# Substitutions in a nanobody against ribosomal protein bS16

The starting design was a 124-residue nanobody directed at bS16, a protein of the bacterial small ribosomal subunit.

Target sequence: MVKIRLKRMGKKRKPFYHVVVADARTARDGKIIDKVGTYDPMTTPSTINIDLEKVTTWIKNGAKPTETAKKLIDIAEKAGK

Starting nanobody: QVQLQESGGGLVQPGGSLRLSCAASGRTSGYVYMGWFRQAPGKGREFVASIDEITDYIDYTDSVKGRFTISRDNAKNTMYLQMNNLKPEDTATYYCARGRARVIGSSSSAPIHWGQGTQVTVSS

Residues are numbered sequentially along each chain, not by an antibody scheme. All structures and binding effects here are computed, not measured, and may be mistaken.

The nanobody's CDR2 loop lay against target Pro15, Tyr17, Tyr39, Pro41, Lys71 and Leu72. In CDR3, Arg102 and Ile104 formed backbone hydrogen bonds with the target's Ser46 to Ile48 stretch, while Val103 met helical Ala76 and Ala79. Each variant was built on and compared with the template, the best design so far. Substituted residues are the nanobody's, and their contact partners are the target's.

## Ile54 to Leu and Ala101 to Pro

Ile54 in CDR2 touched Tyr39, Lys71 and Leu72, and Ala101 in CDR3 touched Ser46 and Ile48. The pair was computed to be favorable and became the template. Leu54 kept Tyr39 and Lys71, while Pro101 bridged Ile48 and Ile75, perhaps stiffening the loop against this hydrophobic patch. Elsewhere, nanobody Ser108 gained a backbone partner in Ala79, and framework Asp62 lost its salt bridge to Arg13.

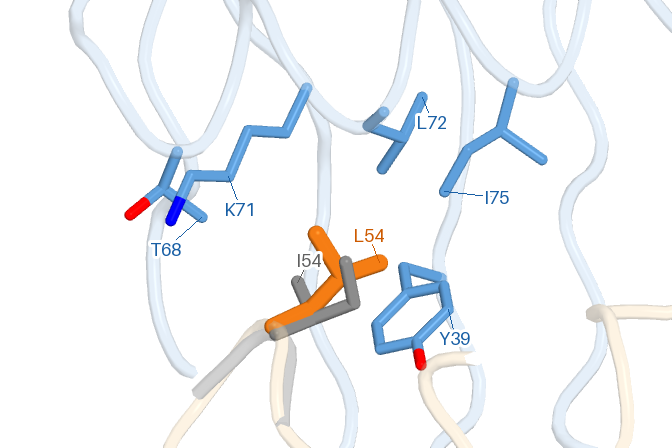
Ile54 to Leu near target Tyr39, Lys71 and Leu72, with the old side chain gray, the new one orange and target residues blue. Throughout, dashed lines are the polar contacts of just the one model drawn; the description keeps to bonds found in a majority of the models.

## Gly30 to Leu and Gly99 to Arg

Gly30 in CDR1 grazed Ile75, and Gly99 in CDR3 had no lasting contact. These substitutions were expected to help and were carried forward. Leu30 rested against Ile75 and Lys78, and Arg99 against Pro45. Both probably covered surface that glycine had left bare.

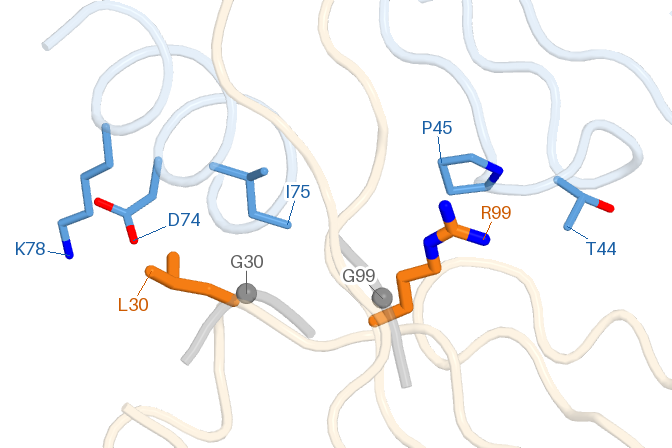
Gly30 to Leu and Gly99 to Arg near target Pro45, Ile75 and Lys78.

## Thr55 to Asp and Arg100 to Tyr

Thr55 in CDR2 lay against Tyr17 and Tyr39, while Arg100 in CDR3 brushed Pro45, Ile75, Lys78 and Ala79. The variant was computed to be strongly unfavorable. It could not be placed reliably on the target, so its contacts were unknown. Burying a carboxylate against aromatic rings was one possible cost.

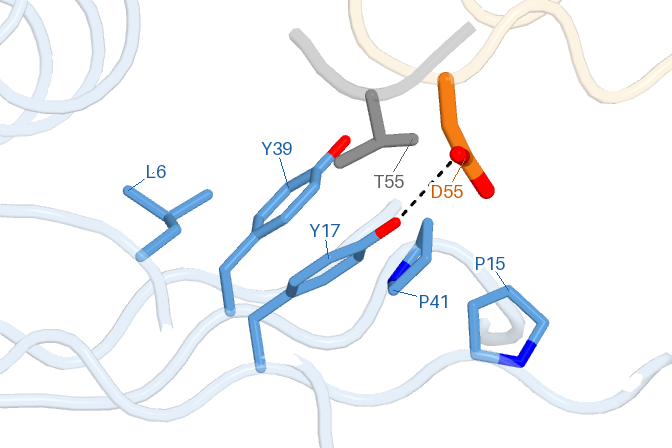
Thr55 to Asp near target Tyr17 and Tyr39.

## Ser29 to Asn and Val103 to Gln

Ser29 in CDR1 skimmed Lys71 and Ile75, and Val103 sat among Ile48, Ala76 and Ala79. This combination was expected to hurt badly. Asn29 hydrogen-bonded to Asp74 and Gln103 to the Ile50 backbone, but the Ala76 contact disappeared. The new bonds may not have repaid putting an amide in a nonpolar site.

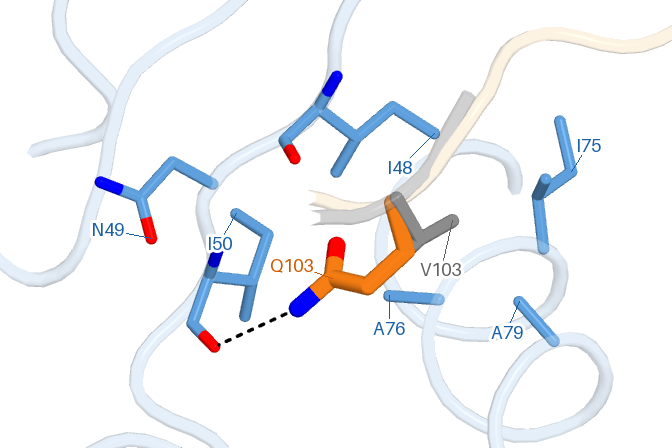
Val103 to Gln near target Ile48, Ile50, Ala76 and Ala79.

## Tyr57 to Asp and Pro101 to Ile

Tyr57 in CDR2 covered Pro15, Pro41 and Met42, and Pro101 spanned Ile48 and Ile75. The computed effect was highly unfavorable. No dependable binding arrangement emerged, leaving the loss of the aromatic ring and of proline's rigidity both plausible causes.

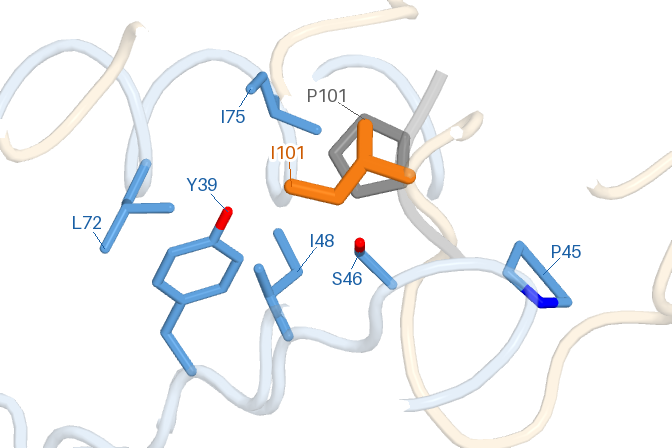
Pro101 to Ile near target Ile48 and Ile75.

## Arg102 to Lys and Ile104 to Val

Both residues bonded to the target backbone, and Ile104 also touched Thr47 and Asn49. The variant was computed to be roughly neutral, so the template stood. Val104 lost Thr47, but the backbone bonds survived, which probably explained the tolerance.

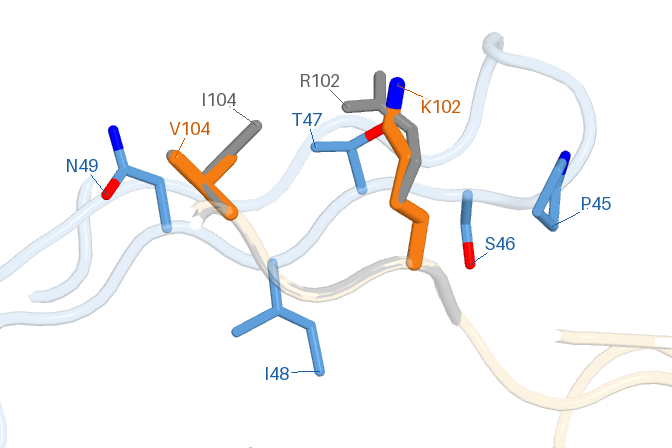
Arg102 to Lys and Ile104 to Val beside target Ser46 through Asn49.

## Leu54 to Ile and Ile104 to Val

Leu54 now touched Tyr39, Thr68 and Lys71, with Ile104 against Thr47 and Asn49. Little change was expected, and the template was kept. Ile54 traded Thr68 for Leu72, and Val104 again lost Thr47. Either isomer seemed to suit position 54, hinting that Pro101 had supplied the earlier gain.

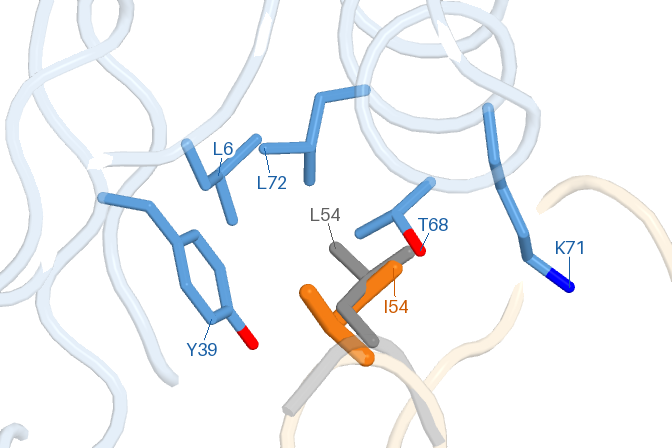
Leu54 to Ile near target Tyr39, Thr68, Lys71 and Leu72.

## Ser29 to Gln and Leu54 to Gly

Ser29 lay at the fringe of the interface, and Leu54 among Tyr39, Thr68 and Lys71. Together the substitutions were expected to hurt severely. Gln29 made only glancing contacts, while Gly54 lost Tyr39 and Lys71, probably leaving a cavity. Nanobody Ser106 and Ser108 also lost their hydrogen bonds to Ala79.

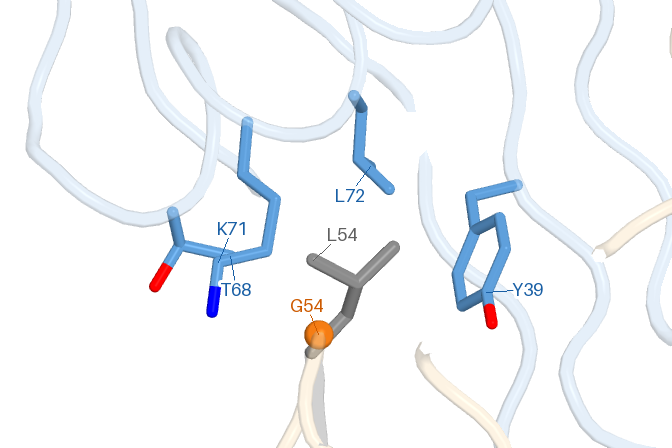
Leu54 to Gly near target Tyr39, Thr68 and Lys71.

## Leu54 to Trp and Arg102 to Met

Leu54 occupied the site beside Tyr39, and Arg102 bonded through its backbone to Ser46 and Ile48. The result was computed to be very unfavorable. Met102 kept those bonds, and Trp54 added Ile48, Leu72 and Ile75, but the Ser106 and Ser108 bonds vanished. Despite its wider reach, the bulky ring may have disturbed the fit.

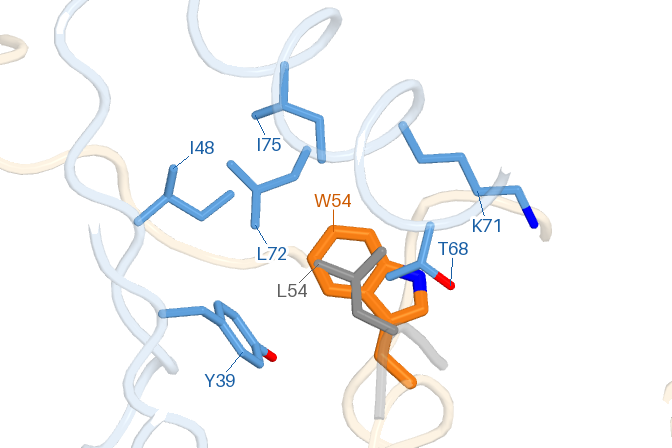
Leu54 to Trp among target Tyr39, Ile48, Lys71, Leu72 and Ile75.

## Tyr57 to Glu and Arg99 to Leu

Tyr57 rested on Pro15, Pro41 and Met42, and Arg99 on Pro45. Their replacement was expected to make little difference and was not adopted. Leu99 kept Pro45. Glu57 retained Pro15 and Pro41 and added a salt bridge to Arg8 and a hydrogen bond to Tyr17, possibly offsetting the missing ring.

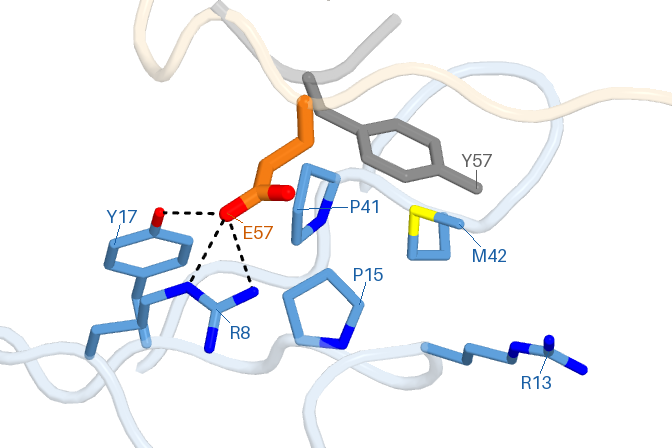
Tyr57 to Glu near target Arg8, Pro15, Tyr17 and Pro41.

## Tyr57 to Asn and Ser108 to Asn

Tyr57 covered its nonpolar patch, and Ser108 in CDR3 hydrogen-bonded to the Ala79 backbone. This pair was computed to be unfavorable. Asn57 only skimmed Pro15 and Met42, and Asn108 lost the Ala79 bond. Asparagine was perhaps too short to replace tyrosine as glutamate had.

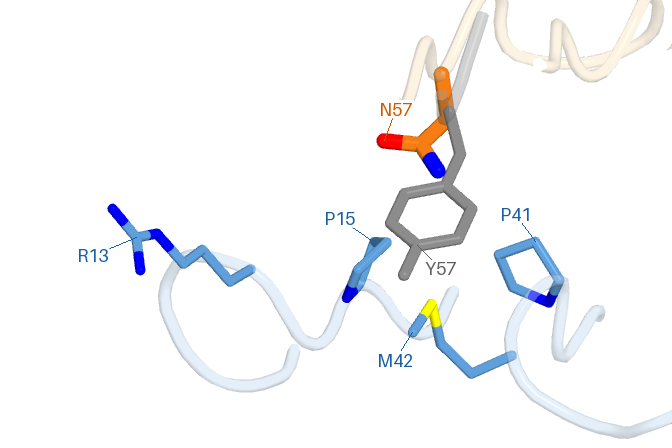
Tyr57 to Asn near target Pro15, Pro41 and Met42.

## Ser29 to Thr and Arg100 to His

Ser29 lightly touched Lys71 and Ile75, as Arg100 did Pro45, Ile75, Lys78 and Ala79. The variant was expected to hurt greatly. Thr29 had no persistent partner, and His100 brushed only Pro45. Such faint contacts did not explain so large an effect.

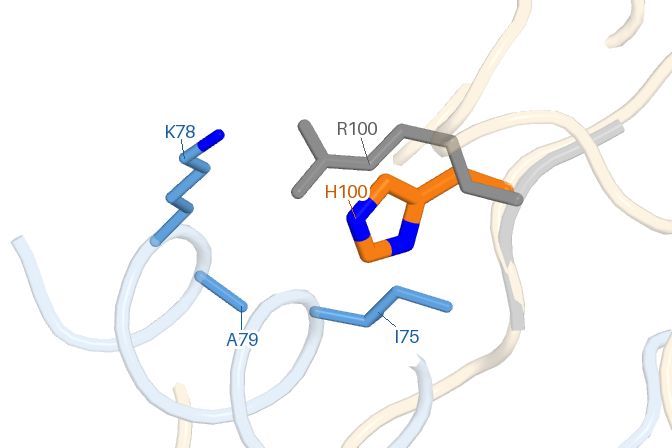
Arg100 to His near target Ile75, Lys78 and Ala79.

## Ile104 to Phe and Ser106 to Asp

Ile104 met Thr47 and Asn49, and Ser106 in CDR3 bonded to the Ala79 backbone. An unfavorable effect was computed. Phe104 kept its backbone bond but lost Thr47, while Asp106 bonded to Gly80 instead. A negative charge may have suited the helix's carboxyl end poorly.

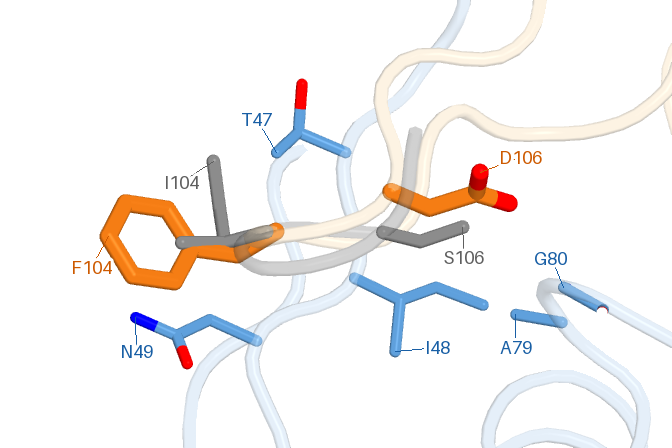
Ile104 to Phe and Ser106 to Asp near target Thr47, Asn49, Ala79 and Gly80.

## Ser108 to Arg and Ala110 to Thr

Ser108 bonded to the Ala79 backbone, and Ala110 in CDR3 grazed Pro45. The substitutions were expected to help, and the variant became the template. Arg108 bonded to the Lys78 backbone and lay against Ala79, plausibly capping the helix with its positive charge. Thr110 remained marginal, though its contribution was not isolated.

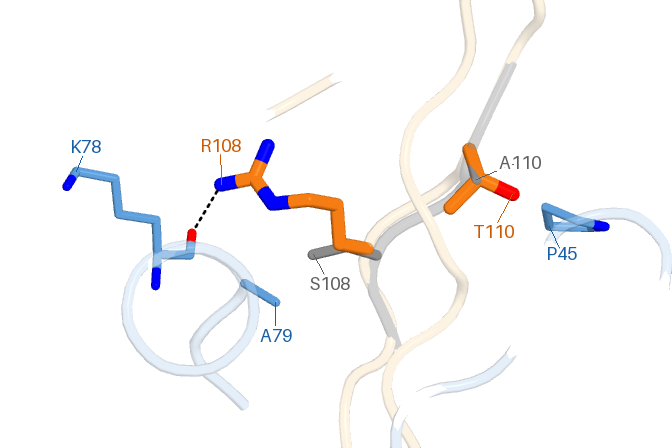
Ser108 to Arg and Ala110 to Thr near target Pro45, Lys78 and Ala79.

## Arg102 to Asn and Ile104 to Leu

Both positions paired with the target backbone, with Ile104 also against Thr47 and Asn49. This variant was expected to hurt. The backbone bonds persisted, and Leu104 lost Thr47 just as the tolerated valine had. Contacts therefore gave no explanation, but asparagine and leucine may have favored an extended strand less.

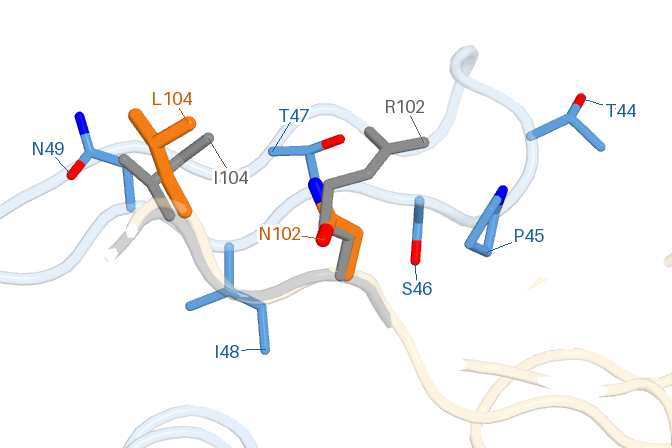
Arg102 to Asn and Ile104 to Leu beside target Ser46 through Asn49.

## Gly105 to Leu and Ser107 to Thr

In CDR3, Gly105 brushed Lys81, and Ser107 hydrogen-bonded to that residue's backbone. The change was computed to be unfavorable. Neither new residue held a contact, suggesting that the loop needed glycine's flexibility, the serine's bond, or both.

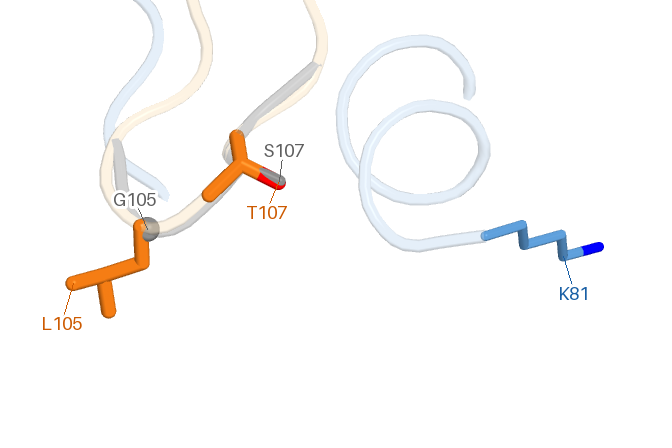
Gly105 to Leu and Ser107 to Thr near target Lys81.

## The resulting design

The best design carried Leu30, Leu54, Arg99, Pro101, Arg108 and Thr110. Its modelled interface was confident, and it was predicted to be far better than the start.

Final nanobody: QVQLQESGGGLVQPGGSLRLSCAASGRTSLYVYMGWFRQAPGKGREFVASIDELTDYIDYTDSVKGRFTISRDNAKNTMYLQMNNLKPEDTATYYCARRRPRVIGSSRSTPIHWGQGTQVTVSS

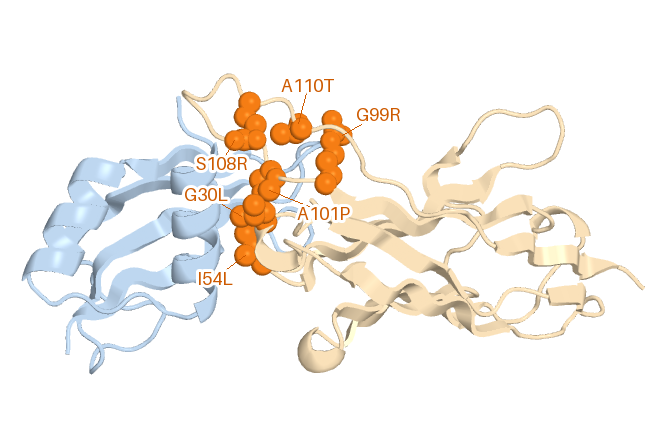
The final complex, with the target pale blue, the nanobody pale orange and side chains that differ from the start as orange spheres.

## What the predictions favor against bS16

Because substitutions came in pairs, these preferences are inferences. The predictions favored backbone pairing of nanobody positions 102 and 104 with target Ser46 and Ile48, with Arg or Lys at 102 and β-branched Ile or Val at 104. Around target Ile48 and the helix bearing Ile75, they favored nonpolar Leu30, Pro101 and Val103. At the helix end, they favored hydrogen bonds to the target backbone from Ser106, Ser107 and Arg108.

Beside target Tyr39, the preferred residues were Leu or Ile at 54 and Thr at 55, with Asp52 supplying a hydrogen bond. Position 57 accepted Tyr or Glu, and position 99 accepted Arg or Leu against target Pro45.

The predictions argued against Gly or Trp at 54, short polar residues at 57, Asp at 55 or 106, Gln at 103 and bulk at 105. Every variant replacing Ser29 or Arg100 was also strongly disfavored, so even these lightly touching residues appear safest left alone.